# Shaping a minibinder for the UPF0102 protein DCS79_03480

Target, the gammaproteobacterial UPF0102 protein DCS79_03480: MTRETAVATGRRFEALAADYLKVRGCRIAGQNFRCKAGEIDLIVTDAESKLIFVEVRFRSSNRFGGASASVTAHKQRRLRNSAKYYLLTHSEFKTHFCRFDVVALSTNRQTNEIDVNWIKAAFV

Starting minibinder, 68 residues: MMTKEEIKREIKIVEYEIVEALVAYWDADMDLEADNTPRNKRRKERERRRRYDLIEELEELKRELEAQ

This is the structural model for those sequences.
Amino acid sequence: MTRETAVATGRRFEALAADYLKVRGCRIAGQNFRCKAGEIDLIVTDAESKLIFVEVRFRSSNRFGGASASVTAHKQRRLRNSAKYYLLTHSEFKTHFCRFDVVALSTNRQTNEIDVNWIKAAFV
Amino acid sequence: MMTKEEIKREIKIVEYEIVEALVAYWDADMDLEADNTPRNKRRKERERRRRYDLIEELEELKRELEAQ
């Protein structure tokens, strides 16, 4: 898989995650937010006006230990730093309750369908 | 009594402090998960309360600005 193909595949799964969240009452506040501290895949508000920073993960399998919900301590720090930058540049969200979620997508090898697992409050 | 411009400046300062308190809360919670001590519990609660108090201050400043 080429670098462009891998990027296109990641964009597809991010789009699926965004659609999944919208159907469940979220509104998209940002996509692919980039800053000097890192990047955030999706930023949404839920029906209760929480601001949610979403890490989208995908794997071809949901085998045990696939780490579908697990985000490394290093990645967590990068996401927190990126969220800080987002909040400092978006006055409208500075007082929102904030949460970090994971949306894990995997292919069900039995059906070839995409399974979506929304892990709320995956880390602080 | 603060002028309209002074209130706007204070709002920006408090908004920055609200974000800083949130980051400090995240750091304290991470430290508590790694090392469960009464000190880390107190840090986490202190930052949570500080952010709450700052949000109340911000709302009061916004009301004062609207009254100008």

The site on the target combines helical residues (Arg80, Ala83, Lys84, Leu87, Leu88, Ser91 and Lys94), a loop carrying Thr95 and His96, the strand residues Cys98 and Phe100, and Val124 at the end of the chain shown. All structures and binding outcomes described here come from computational prediction rather than measurement.

The starting binder lays its first helix across this site. Its Tyr16, Val19, Leu22, Val23 and Trp26 form a largely nonpolar face, and its Glu20 makes a salt bridge with target Lys84. From the second helix, Arg51 and Ile55 reach the target loop.

Each variant is compared with the parent sequence, meaning the best design so far, and a replacement is carried forward only if it improves on that sequence.

## Around target Lys94

What happens with E15S, which shortens a side chain on the binder's first helix?

Prediction: The replacement is expected to reduce affinity. Binder Glu15 rests against target Lys94 in the parent sequence, whereas the serine variant cannot be placed reliably on the target. Losing both reach and negative charge beside a lysine is a plausible cause.

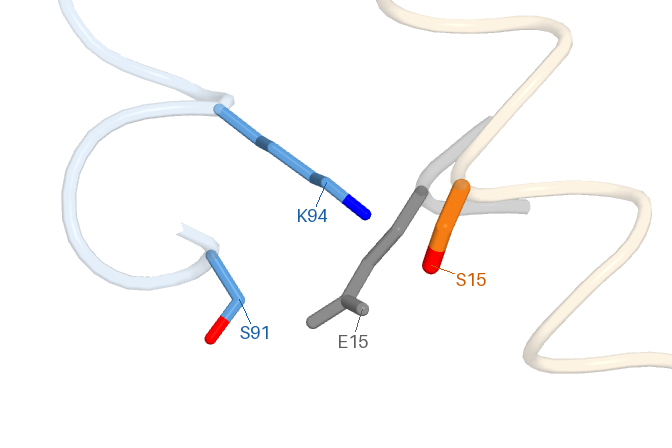
E15S beside target Ser91 and Lys94, with the old side chain in gray, the new one in orange and target residues in blue. These views use one predicted model apiece and draw its polar contacts as dashes; the text counts only contacts that most of the models share.

How does the binder respond to R51L on its second helix?

Prediction: Affinity is expected to fall sharply. Binder Arg51 hydrogen-bonds to the backbone of target Lys94 and His96, and with leucine no dependable binding arrangement emerges. A leucine side chain cannot donate hydrogen bonds, so the change probably removes an anchor.

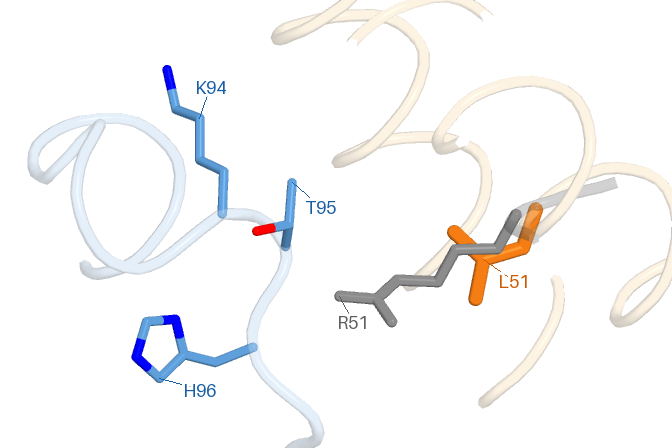
R51L, laid onto the parent sequence's pose, with target Lys94, Thr95 and His96.

What does I18K do by adding a charge to the first helix?

Prediction: It is expected to reduce affinity greatly. Binder Ile18 only grazes target Lys94 and Thr95, yet the lysine variant has no well-defined position on the target. The new positive charge may be unwelcome near Lys94, or the shape of isoleucine may matter more than its light contact suggests.

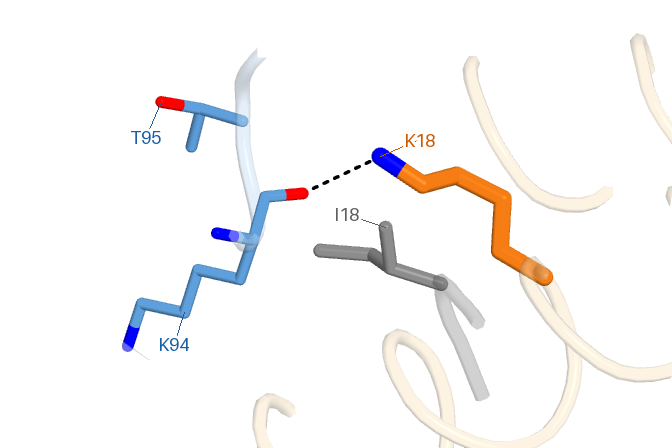
I18K next to target Lys94 and Thr95.

## Target Val124 and the stretch from Ser91 to Cys98

Does it matter when D29E lengthens an acidic side chain on the first helix?

Prediction: This variant is expected to enhance affinity, and it becomes the parent sequence. Both Asp29 and Glu29 of the binder lie against target Val124. The extra methylene group may let the side chain settle there more comfortably while keeping its charge, although the contact partner is unchanged.

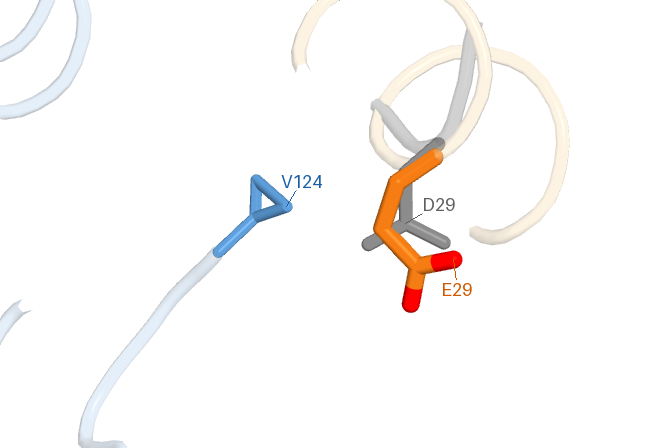
D29E beside target Val124.

What follows from the charge reversal E15K?

Prediction: Reduced affinity is expected. Binder Lys15 still lies along target Lys94, as Glu15 does, so the contact survives. The likely difference is electrostatic, since a positive side chain now sits beside another positive one.

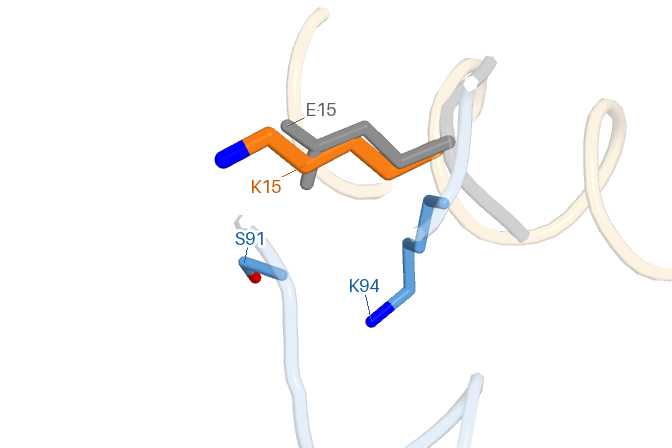
E15K with target Ser91 and Lys94.

How does a branched, nonpolar residue fare at the same position, in E15V?

Prediction: Valine is expected to reduce affinity severely. Where binder Glu15 leans on target Lys94, this variant yields no trustworthy complex. Valine is short, uncharged and less favorable in a helix than glutamate, and any of these properties could contribute.

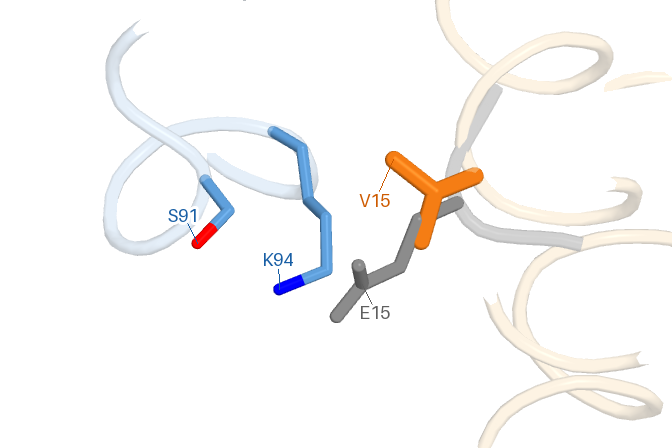
E15V near target Ser91 and Lys94.

What does R51L do now that the parent sequence carries Glu29?

Prediction: A large reduction in affinity is again expected. Binder Arg51 bonds to the backbone of target Lys94 and His96 and here also rests on Thr95, while the leucine variant's placement is uncertain. The gain at position 29 apparently cannot make up for losing the arginine.

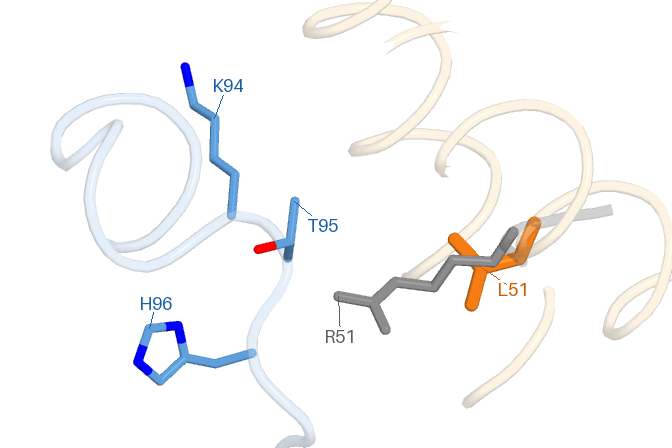
R51L superimposed on the parent sequence's pose, beside target Lys94, Thr95 and His96.

What is the effect of L22A, in the middle of the first helix's nonpolar face?

Prediction: The change is expected to reduce affinity substantially. Binder Leu22 sits against target Cys98, and the alanine variant finds no convincing fit. A lone methyl group probably cannot reach the strand, leaving a gap where leucine supplies hydrophobic contact.

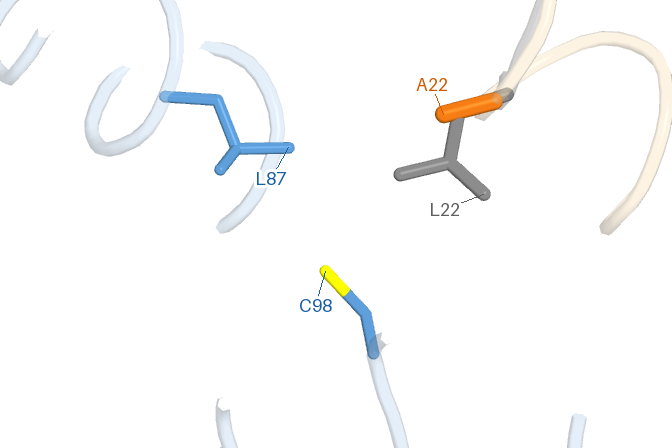
L22A with target Leu87 and Cys98.

What happens when E33Q swaps an acid for its amide near the end of the first helix?

Prediction: Enhanced affinity is expected, and E33Q joins D29E in the parent sequence. Binder Glu33 has no consistent contact with the target, while Gln33 just brushes target Val124. So light a touch explains little by itself. Removing a negative charge one helical turn from binder Glu29 may also ease local repulsion.

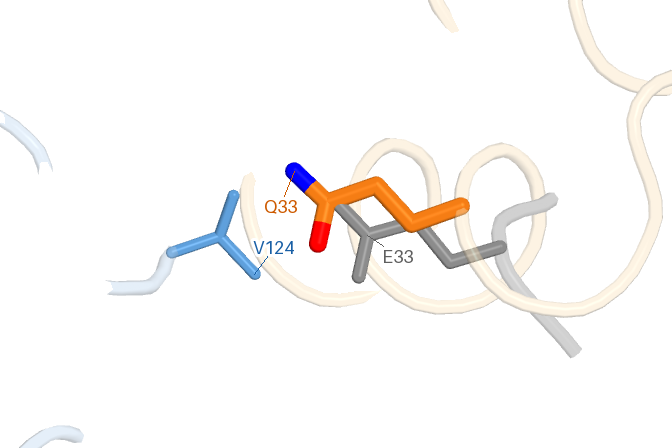
E33Q near target Val124.

How does E29R, which puts a positive charge in this region, compare?

Prediction: It is expected to reduce affinity strongly. Binder Arg29 keeps the contact that Glu29 makes with target Val124 and even adds a hydrogen bond to its backbone, so the contacts do not explain the loss. Charge or bulk may be responsible, and an added hydrogen bond is no guarantee of a better design.

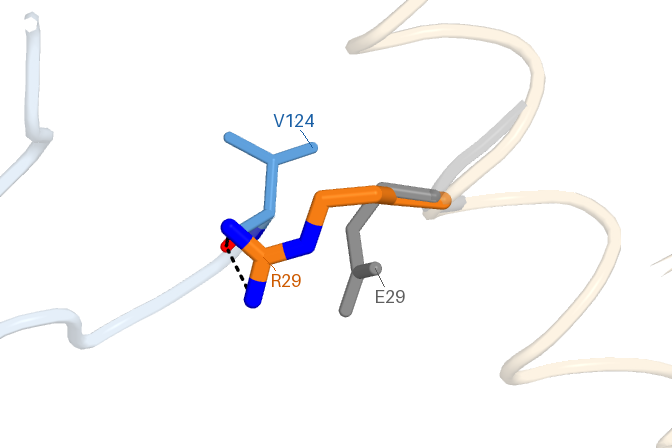
E29R beside target Val124.

## The target helix and its flanks

What comes of adding a single carbon with V19I?

Prediction: The larger residue is expected to reduce affinity. Binder Val19 nestles among target Lys84, Leu87, Leu88 and Lys94. Ile19 retains the leucines and Lys94 but no longer meets Lys84. Leucines and the hydrocarbon stems of lysines suit a nonpolar partner, but this space may be too snug for isoleucine.

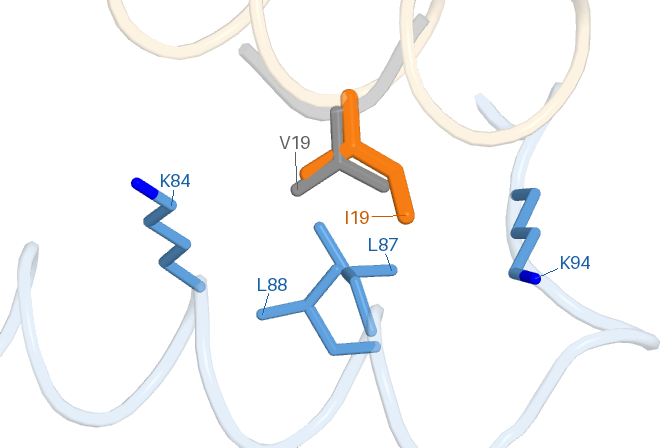
V19I among target Lys84, Leu87, Leu88 and Lys94.

Does exchanging one isomer for another in I18L make a difference?

Prediction: A steep reduction in affinity is expected. Binder Leu18 skims target Lys94 and Thr95 just as Ile18 does, so the contacts offer no explanation. Taken with I18K, the result suggests that isoleucine's particular shape matters, since keeping the position nonpolar is not enough.

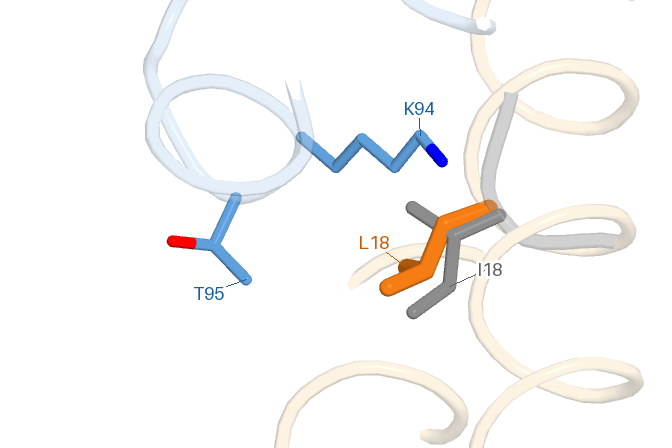
I18L next to target Lys94 and Thr95.

What does M30L do, one turn along the binder helix from Trp26?

Prediction: Leucine is expected to enhance affinity, and the parent sequence now carries D29E/M30L/E33Q. Binder Met30 touches target Arg80 and Val124, whereas Leu30 touches only Val124. Leucine is less flexible than methionine and may cost less to hold in place against the valine. Having fewer partners need not be a disadvantage.

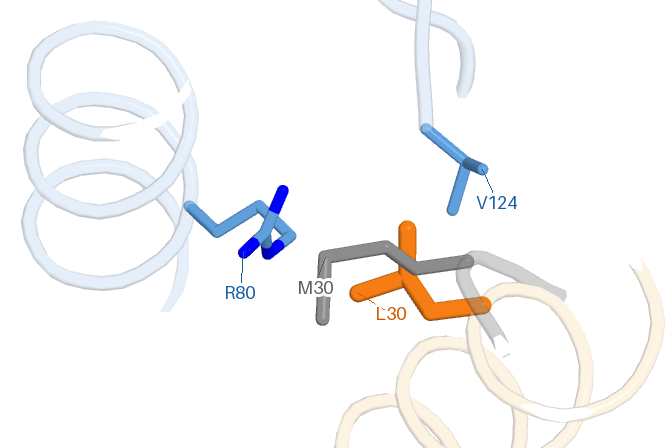
M30L with target Arg80 and Val124.

## The Thr95 loop and the neighboring helix

How does L58I on the binder's second helix fare?

Prediction: This replacement is expected to reduce affinity. Binder Leu58 makes glancing contact with target Thr95, and Ile58 has no lasting contact with the target. Moving the branch closer to the backbone may withdraw the side chain from the loop or suit the helix less well.

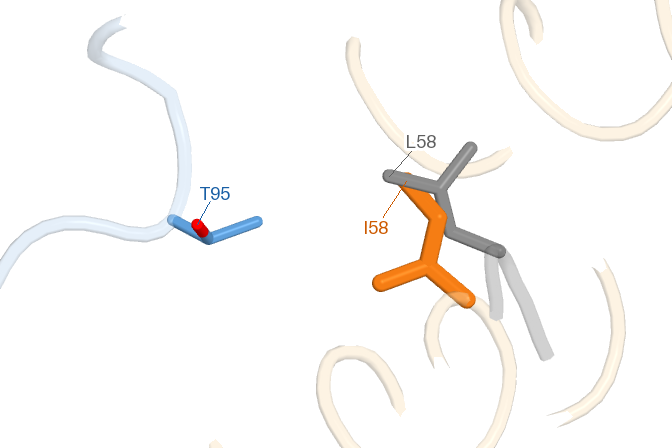
L58I near target Thr95.

What happens when R51H offers the loop a different polar side chain?

Prediction: Histidine is expected to reduce affinity greatly. Binder Arg51 lies against target Thr95 while bonding to the backbone of Lys94 and His96, but the variant cannot be positioned with confidence. Histidine can donate a hydrogen bond, yet it is much shorter. Together with R51L, this points to a need for arginine's reach and its guanidinium group.

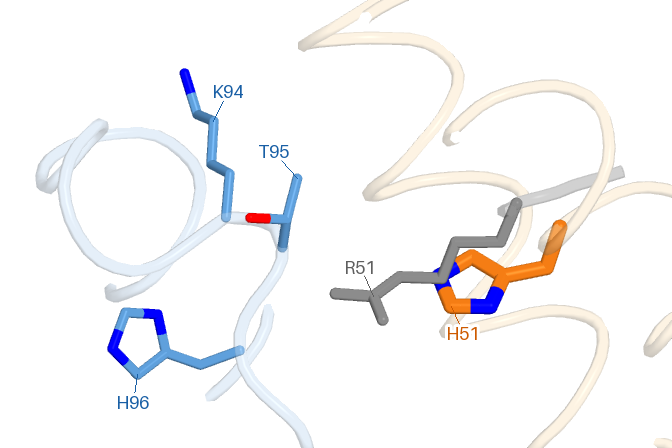
R51H with target Lys94, Thr95 and His96.

What is the result of V19S, which makes this first-helix position small and polar?

Prediction: Affinity is expected to drop a long way. In the current parent sequence, binder Val19 contacts target Leu87, Leu88 and Lys94, while the serine variant gives no reliable bound structure. A hydroxyl is probably a poor match for the leucines. With V19I in mind, both size and nonpolar character seem to count.

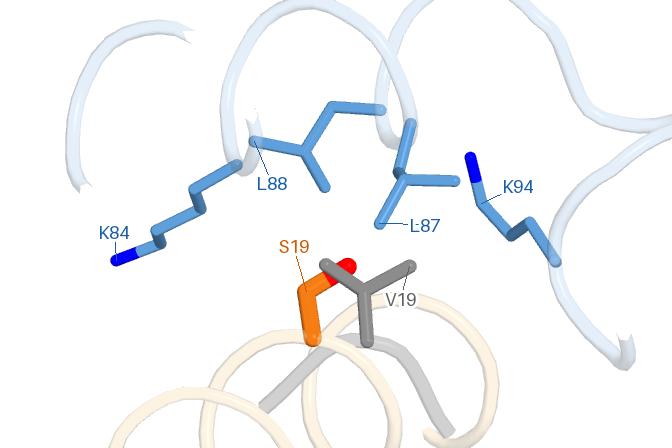
V19S among target Lys84, Leu87, Leu88 and Lys94.

How does E15K behave in the D29E/M30L/E33Q background?

Prediction: Here too it is expected to reduce affinity. Binder Glu15 now hydrogen-bonds to target Ser91, rests against Lys94 and forms a salt bridge with that lysine. Lys15 preserves the hydrogen bond and the packing but loses the salt bridge, which supports the inference that negative charge is valuable here.

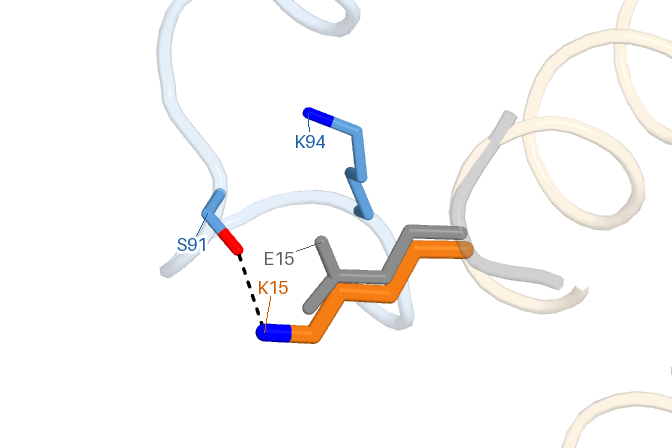
E15K beside target Ser91 and Lys94.

## The margins of the interface

What does E59H do farther along the second helix?

Prediction: Affinity is expected to stay about the same, and the parent sequence keeps Glu59. Neither glutamate nor histidine at this binder position engages the target steadily, which probably explains why the exchange is tolerated.

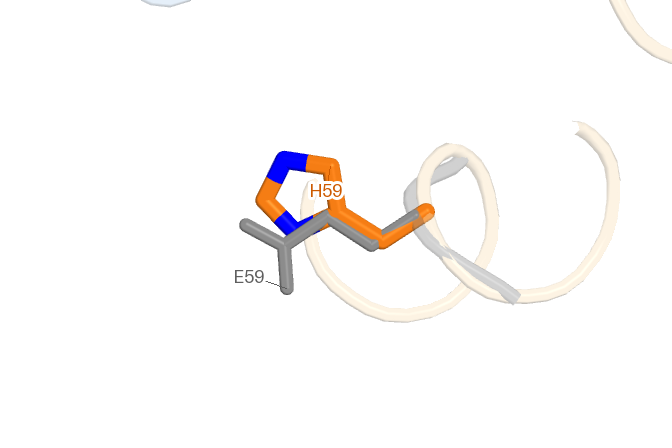
E59H, with no target residue close enough to be drawn.

What happens when E29D restores aspartate, with Leu30 and Gln33 in place?

Prediction: The reversal is expected to reduce affinity sharply. Binder Asp29 still meets target Val124, as Glu29 does, but the neighboring Leu30 loses its own contact with that valine. Glutamate may therefore help position this end of the helix, so that a replacement is felt beyond its own side chain.

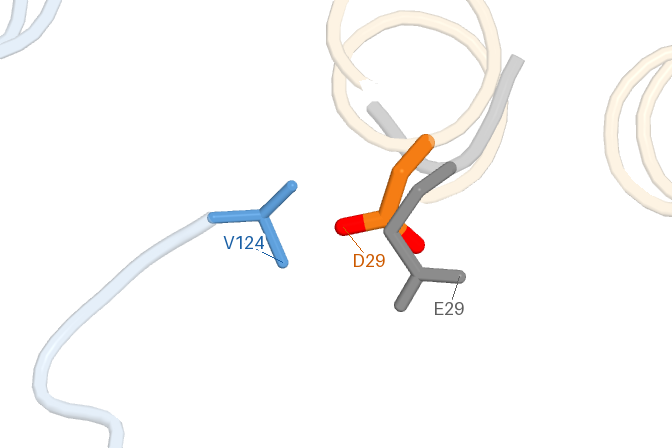
E29D beside target Val124.

## The interface as a whole

The best design overall carries D29E/M30L/E33Q. Its interface is predicted with confidence, and together these replacements are expected to enhance affinity greatly over the starting binder.

Final sequence: MMTKEEIKREIKIVEYEIVEALVAYWDAELDLQADNTPRNKRRKERERRRRYDLIEELEELKRELEAQ

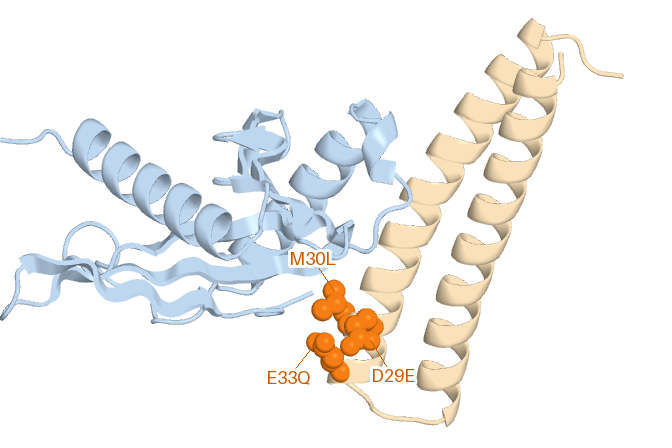
The final complex, with the target in pale blue, the binder in pale orange and the side chains changed by D29E/M30L/E33Q as orange spheres.

The predictions favor a closely fitted nonpolar face on the binder's first helix. Position 19 calls for valine against target Leu87, Leu88 and Lys94, and position 22 for leucine's reach toward target Cys98. Binder Trp26 spans target Arg80, Ala83, Phe100 and Val124, binder Tyr16 meets target Leu88, and binder Glu20 and Val23 engage target Lys84. No variant alters Tyr16, Glu20, Val23 or Trp26, so their importance is inferred from modelled contacts alone.

Around target Lys94, the predictions favor long, charged side chains with specific partners. Binder Glu15 pairs with target Ser91 and Lys94, while binder Arg51 bonds to the backbone of target Lys94 and His96 and, along with Ile55, rests on target Thr95. Binder Ile18 and Leu58 are preferred to their isomers despite their light contacts.

The predicted gains all lie near target Val124, where the favored binder residues are glutamate at 29, leucine at 30 and neutral glutamine at 33. The predictions argue against aspartate or arginine at 29, giving up the acid at 15, replacing Arg51 with leucine or histidine, putting lysine at 18, trimming Leu22 to alanine, and making Val19 larger or polar.